Interviewer: The target is FabR, a bacterial HTH-type transcriptional repressor, or possibly one domain of it. Its sequence is: MRAAAEILDEGGSEDAVTLRAVARRIGIAAPSIYRHFTDRDQILLAVVREAFAELKGRIEAELAEMDEPDARLRSVCTTYLDFALERPKRYRILFGGVWNAARAAENPEMTPAAEQIGQDVFALLAQAVQDCADAGLSRSTSAFSDATALWAGLHGLAELRPAAPMFPWPDGVLAVLVDRLALLD

The starting design, a 71-residue minibinder, is: SSFSPEIIERAFALAEAFKEEIDSSGDSDDELEEALDLFIRLVKEIAKDAGADNSEGVTEVLVELTLYILD

This is the structural model for those sequences.
């Protein structure tokens, strides 16, 4: 309590520097961190659920306007990358590996909920691949395997394009990924 | 068990400061995690000092403000 009050009263010269200084002071008072750990994980899990719900809702809204399986698949992929661009911090929370894996391991009863949260969004991608295969537009024989590969490629674009802005990214790179990884003709 | 309007306004001011810091710094995943952890702890300390219960109302406000930081 006193340490938190002192940090708030002292306020640094710059917000970035001030926040890092506060983080260090809180770290020195580590014993209180253990008492609140499960509450923090519940908050962050709820945040993850809301961010996935946003992504799912964006995809479903796009799909409501479309009938053709290949157009639907491309729309799922475009919407995924638009979410990563428009919500970069939320994207990092959903698909950054460090804190979710560590937090699930520290609270085993949260592990099944954490695994379930992303499955609905992945199911939309996998179903879009399957629908292309059912329509004879894709050579996919396993929508799960091919959607997994496509998701890895989409994640690679989501991470690499912001990190390498000077690279001459082709305008059609997403279409190449989708065509090849979902085995579109 | 609910936040007063004044406490919500303070918690929102903190959320704005954290959002601006995170937006301007290009933080790593570890730095983002630390910032969110610190934000959550500071809001809980503010609620505790004001006599608010550690309730679902506090959790709901924290979830919404964390989503705001992540806009």
């Amino acid at each position: 309590m006193r340490a938190a009050a002192e940090i708030l009263d002292e306020g640094g010269s710059e917000d970035a520097v001030t926040l890092r200084a506060v983080a260090r002071r809180i770290g020195i008072a580590a014993p209180s961190i253990y008492r609140h750990f499960t509450d923090r994980d519940q908050i962050l899990l709820a945040v993850v659920r809301e961010a996935f719900a946003e992504l799912k809702g964006r995809i479903e809204a796009e799909l409501a306007e479309m009938d053709e399986p290949d157009a639907r698949l491309r729309s799922v992929c475009t919407t995924y990358l638009d979410f990563a661009l428009e919500r970069p911090k939320r994207y990092r929370i959903l698909f950054g590996g460090v804190w979710n894996a560590a937090r699930a391991a520290e609270n085993p009863e949260m592990t099944p909920a954490a695994e379930q949260i992303g499955q609905d969004v992945f199911a939309l991608l996998a179903q879009a691949v399957q629908d292309c295969a059912d329509a004879g537009l894709s050579r996919s024989t396993s929508a799960f395997s091919d959607a997994t590969a496509l998701w890895a490629g989409l994640h690679g674009l989501a991470e690499l394009r912001p990190a390498a802005p000077m690279f001459p990214w082709p305008d059609g790179v997403l279409a190449v990924l989708v065509d090849r990884l979902a085995l579109l003709d | 068990s609910s936040f007063s309007p004044e406490i919500i306004e303070r918690a929102f001011a903190l959320a704005e400061a954290f959002k601006e810091e995170i937006d301007s710094s290009g933080d790593s995943d570890d730095e983002l995690e630390e910032a969110l952890d610190l934000f959550i702890r500071l809001v809980k300390e503010i609620a505790k000092d004001a006599g608010a219960d550690n309730s679902e109302g506090v959790t709901e406000v924290l979830v919404e403000l964390t989503l705001y930081i992540l806009d």

What is the site like?

Designer: It is largely helical, with hydrophobic target residues such as I43, L44 and I93 among charged ones such as R40, K89 and R92. Every structure and effect we discuss comes from computational prediction, not measurement.

Interviewer: The starting binder is our baseline. True or false: L32→P with E33→R strengthens binding.

Designer: False; predicted binding is far weaker, with no reliable placement. Binder L32 had packed against target R92 and I93, and E33 had paired with target R40 and R103. Proline probably disrupts the second helix, while arginine would face like charges.

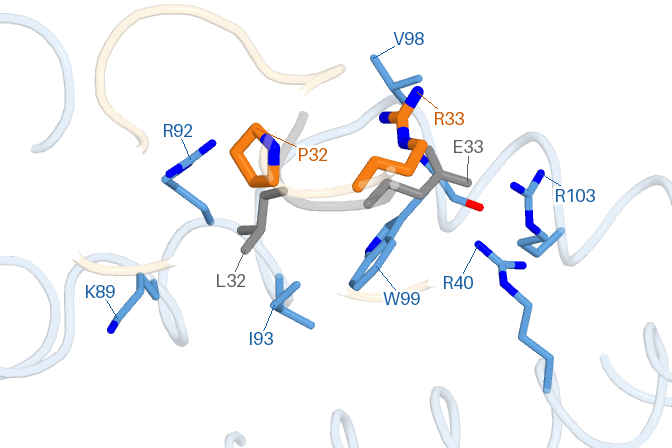
L32→P and E33→R overlaid on the earlier pose near R40, R92, I93 and R103, with old side chains gray, new ones orange and target residues blue. Here and below, any dashes link polar atoms that lie close in one sampled model; the text follows the consensus of the predictions, so the two can differ.

Interviewer: How do E21→D, E33→L and L70→V affect recognition?

Designer: Predicted recognition looks essentially the same, so the baseline stays. In a shifted pose, binder D21 pairs with target R20, and V70 keeps leucine's contacts with target K89 and I93. Binder L33 gives up two salt bridges for glancing contacts, so gains and losses may cancel.

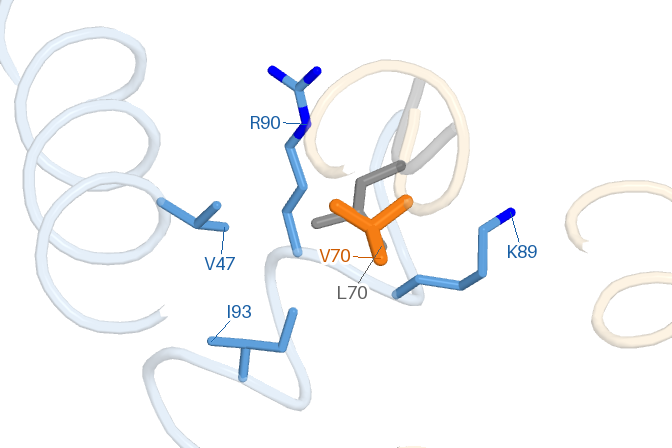
L70→V beside target K89, R90 and I93.

Interviewer: Do E33→M and R41→F make the binder stick better?

Designer: Yes, predicted binding improves, making this the baseline. Binder M33 trades salt bridges for packing against target L44 and V98, a hydrophobic patch that plausibly suits flexible methionine. The pose shifts, and binder position 41 moves from target I33 to H36. Neither edit can claim the gain alone.

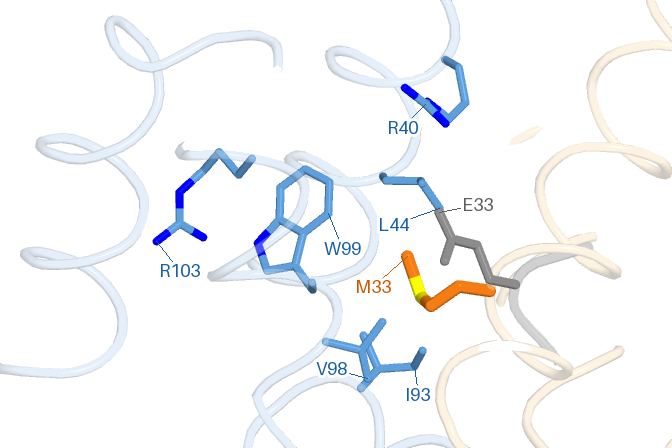
E33→M beside target L44, I93 and V98.

Interviewer: State how K44→M with D71→S alters the interaction.

Designer: It is predicted to be about unaltered, and the baseline stands. Binder position 44 loses its salt bridge to target D39, and position 71 loses those to target R87 and R90, keeping a backbone hydrogen bond to K89. These charge pairs seem dispensable.

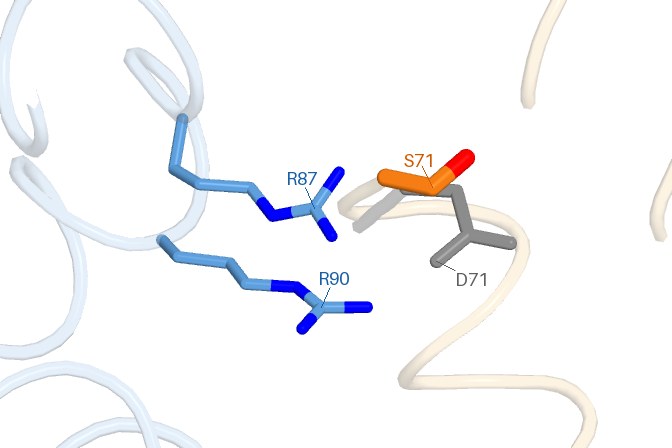
D71→S beside target R87 and R90.

Interviewer: Describe how the variant with E21→I, S25→N and L67→I binds.

Designer: More weakly than the baseline, by prediction. The pose shifts, and binder positions 21 and 25 leave target R20, costing a salt bridge at 21. Binder I67 keeps target V47 and E50 but no longer packs against R90. Any of these losses could matter.

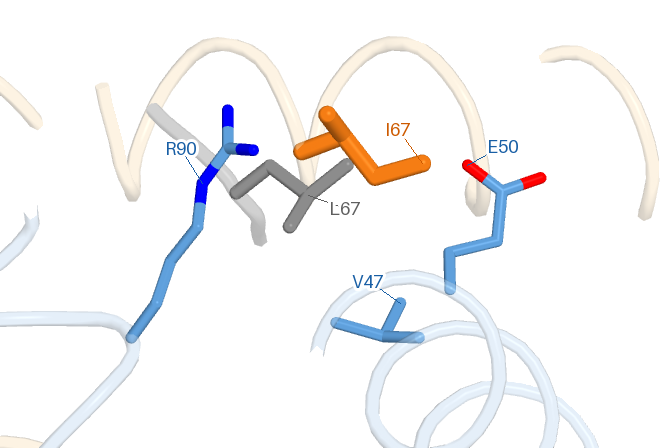
L67→I beside target V47, E50 and R90.

Interviewer: True or false: E21→I, D23→W and L67→Y strengthen binding.

Designer: False; predicted binding gets weaker. Binder Y67 adds hydrogen bonds to target E50 and E54, but I21 again loses target R20, and W23 replaces a salt bridge to target K89 with packing. In this shifted pose, the new contacts apparently fail to compensate.

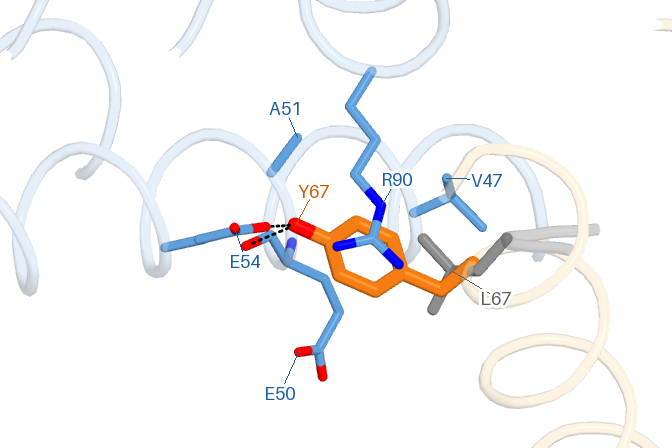
L67→Y beside target E50, A51, E54 and R90.

Interviewer: What do D29→A, D37→E and T59→S do to recognition?

Designer: Predicted recognition improves, and all three enter the baseline. Binder A29 packs against target R92 and G96 instead of pairing with R92. Position 37, on the same helix, switches its salt bridge from target R40 to R103, while S59 only grazes the target. Binder M33 and L36 gain contact with target I93, suggesting a snugger fit.

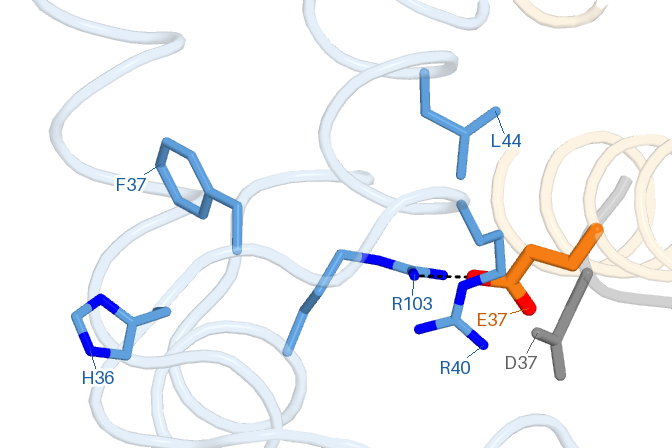
D37→E beside target R40, L44 and R103.

Interviewer: Do K19→Y, E21→R and L62→W help it stick?

Designer: No, predicted binding is much worse, with no dependable arrangement. Binder K19 had sat unfavorably near target K89, but E21 had paired with target R20, which arginine would repel. Tryptophan may also be too bulky where binder L62 met target I43.

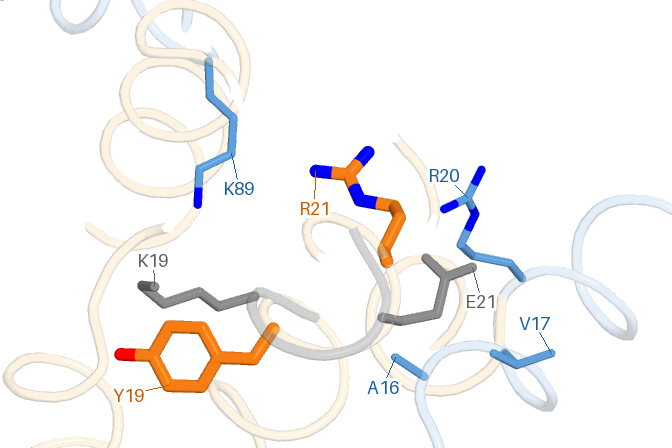
E21→R and K19→Y overlaid on the earlier pose near target R20 and K89.

Interviewer: State the effect of L62→Y with L70→E.

Designer: The predicted interaction is greatly diminished, again without a credible pose. Another aromatic at binder position 62 may crowd target I43. Glutamate also puts charge where binder L70 packed against target K89, R90 and I93. Either could be responsible.

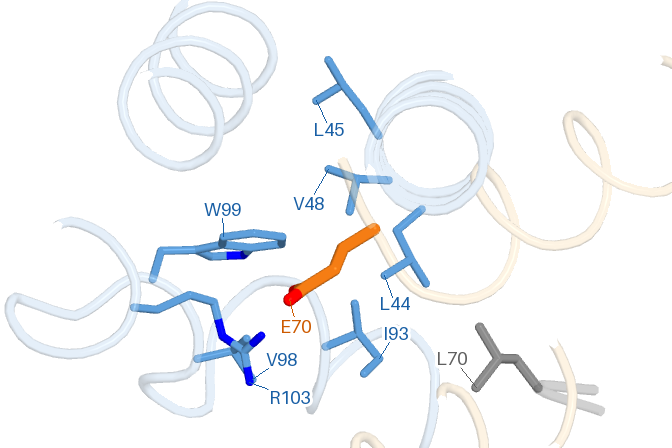
L70→E overlaid on the earlier pose, with target L44, I93 and V98 among the residues drawn.

Interviewer: How does the variant with D27→Y, M33→A and F41→V compare?

Designer: It is expected to bind more weakly. Binder M33 had reached target L44, I93, V98, W99 and R103; alanine keeps only V98, probably leaving the patch underfilled. But the pose also shifts, binder Y27 loses a salt bridge to target R20, and position 41 moves from target I28 to P31 and F37.

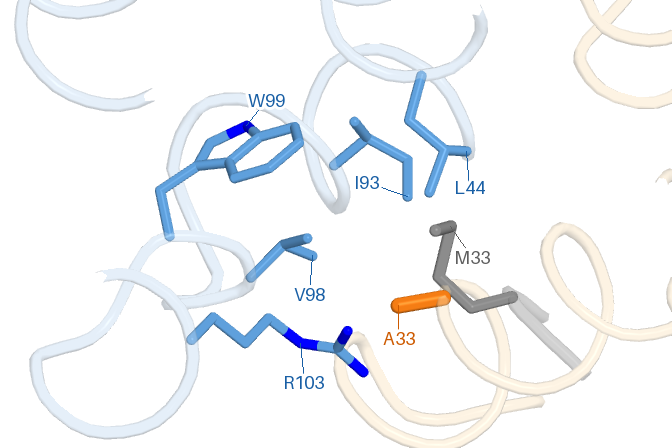
M33→A beside target L44, I93, V98 and W99.

Interviewer: True or false: A29→D, E37→S and L70→I strengthen binding.

Designer: False; modelled binding gets weaker. Binder D29 regains its salt bridge to target R92, but S37 hydrogen-bonds to target R40 and loses R103, while I70 loses target I93. The pose shifts too, so the cause is hard to place.

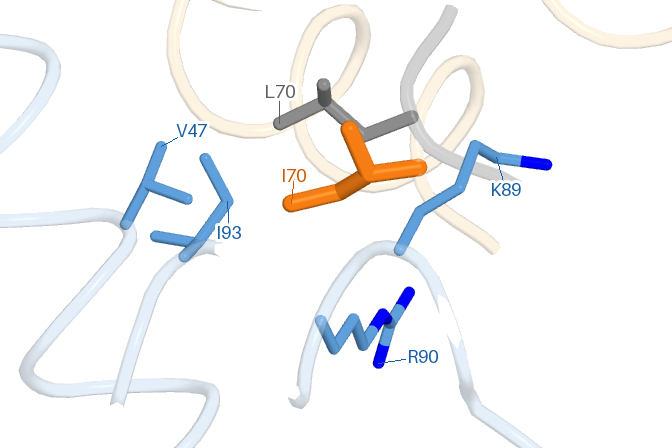
L70→I beside target K89, R90 and I93.

Interviewer: How is recognition affected by D23→Y and V63→I?

Designer: Predicted recognition suffers. Binder I63 touches target I43 and A46 just as valine did, whereas Y23 loses the salt bridge to target K89 and gains nothing steady. That lost pair is the likelier cause, consistent with the tryptophan variant.

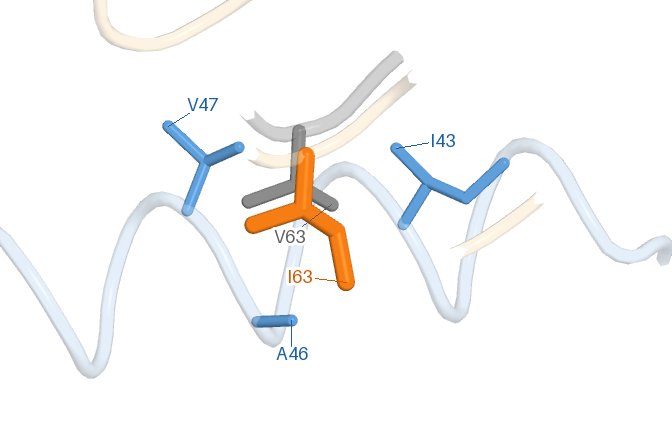
V63→I beside target I43, A46 and V47.

Interviewer: Does it stick better with D30→R, L32→I and D71→S?

Designer: No, predicted binding stays roughly where it was, and so does the baseline. Binder positions 30 and 71 lose salt bridges to target R103, R87 and R90. Binder I32 loses target R92 but keeps K89 and I93, which may be enough.

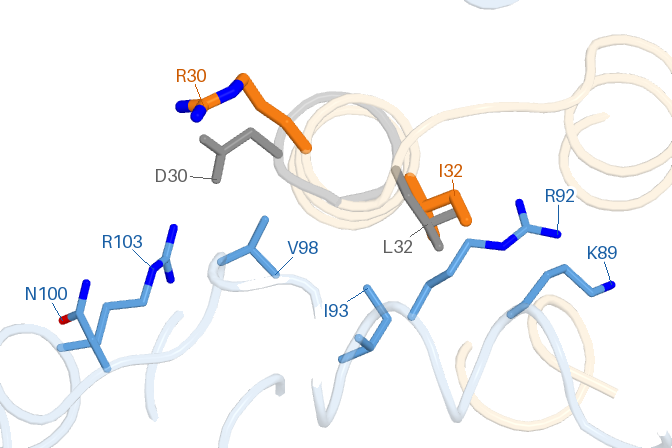
L32→I and D30→R near target K89, I93 and R103.

Interviewer: State how A35→Q, F41→D and K44→M alter the interaction.

Designer: The predicted interaction is enhanced, giving a new baseline. Binder Q35 leaves target R20, and D41 exchanges target I28 for packing on I33 and a salt bridge to R40. Binder M44 packs against target H36, D39 and I43 instead of pairing with D39. The pose shifts, and binder E45 hydrogen-bonds to target S32 and H36. K44→M brought no gain in its earlier pairing, so context probably matters.

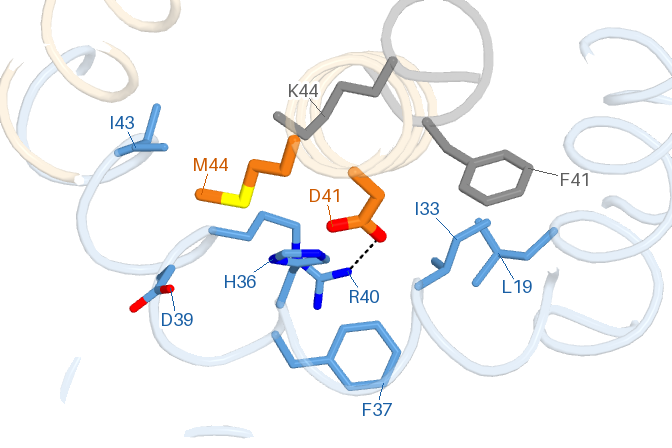
F41→D and K44→M near target I33, H36, D39 and R40.

Interviewer: Describe binding with E37→Y, E45→M and I69→E.

Designer: It is predicted to be far weaker, with no trustworthy pose. Tyrosine cannot replace binder E37's salt bridge to target R103, nor methionine E45's hydrogen bonds to target S32 and H36. Binder I69 bonded to target K89 through its backbone, so contacts say little about that edit.

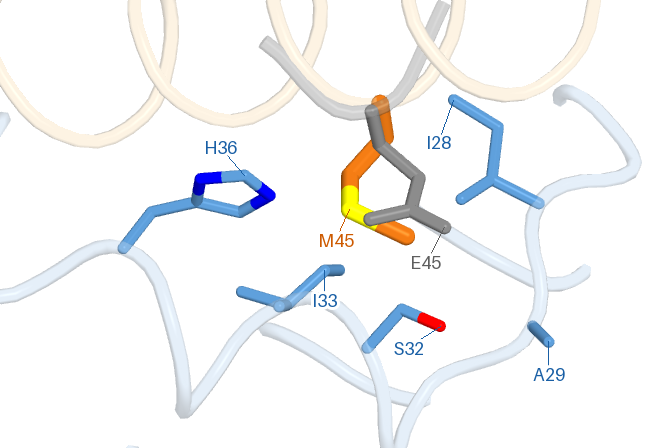
E45→M overlaid on the earlier pose near target I28, S32 and H36.

Interviewer: True or false: I7→L, L32→I and L62→A strengthen binding.

Designer: False; predicted binding is essentially unchanged, and the baseline holds. Binder position 7 has no steady contact either way, and I32 loses target K89 but keeps R92 and I93. Binder A62 still touches target I43, suggesting that bulk is unnecessary there.

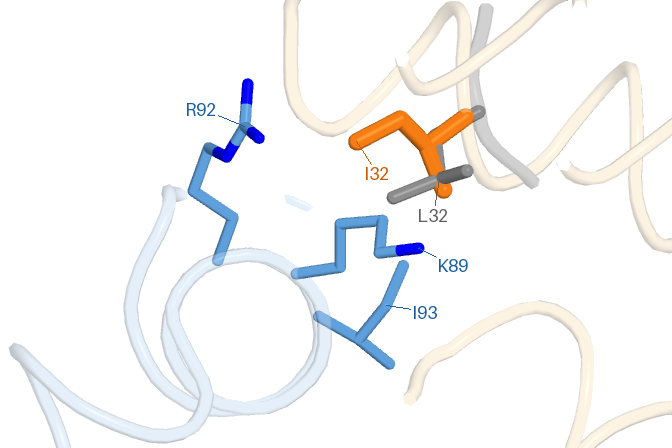
L32→I beside target K89, R92 and I93.

Interviewer: What happens to recognition with V61→R, V63→T and D71→S?

Designer: It looks about the same in the prediction, so none is kept. Binder position 61 stays off the interface, and T63 packs against target A46 and V47, which valine only brushed. Binder S71 again gives up both salt bridges without evident cost.

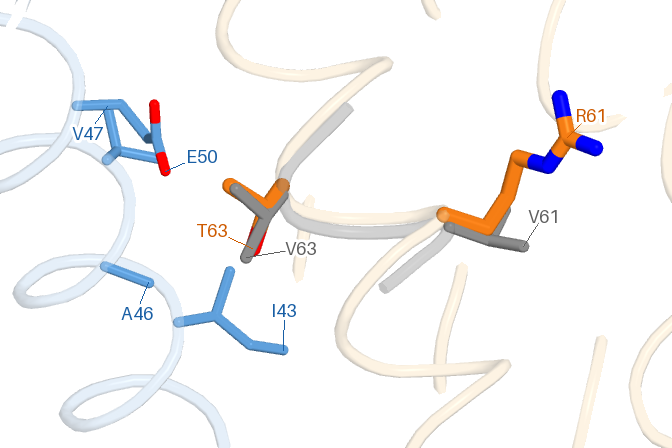
V63→T and V61→R, with target I43, A46, V47 and E50.

Interviewer: Which design is best overall?

Designer: The one carrying D29→A, E33→M, A35→Q, D37→E, R41→D, K44→M and T59→S. It has a confidently modelled interface and is predicted to bind far better than the start. Its sequence is: SSFSPEIIERAFALAEAFKEEIDSSGDSADELMEQLELFIDLVMEIAKDAGADNSEGVSEVLVELTLYILD

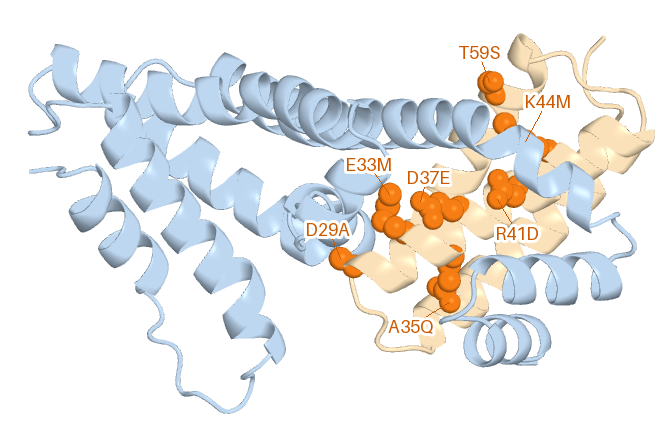
The final complex, with the target pale blue, the binder pale orange and changed side chains as orange spheres.

Interviewer: What does this target want from a binder?

Designer: The edits came in groups, so these are inferences. The predictions favor hydrophobic packing around target L44, I93 and V98, supplied by binder M33, leucine or isoleucine at 32, and L36, I40 and L70, with a small A29 alongside. They favor acids at binder 23, 37 and 41, facing target K89, R103 and R40, and glutamate at 45 for target S32 and H36. Binder positions 30 and 71 seem not to need their charge. The predictions disfavor variants with proline at binder 32, alanine or arginine at 33, aromatics at 23 or 62, or glutamate at 70.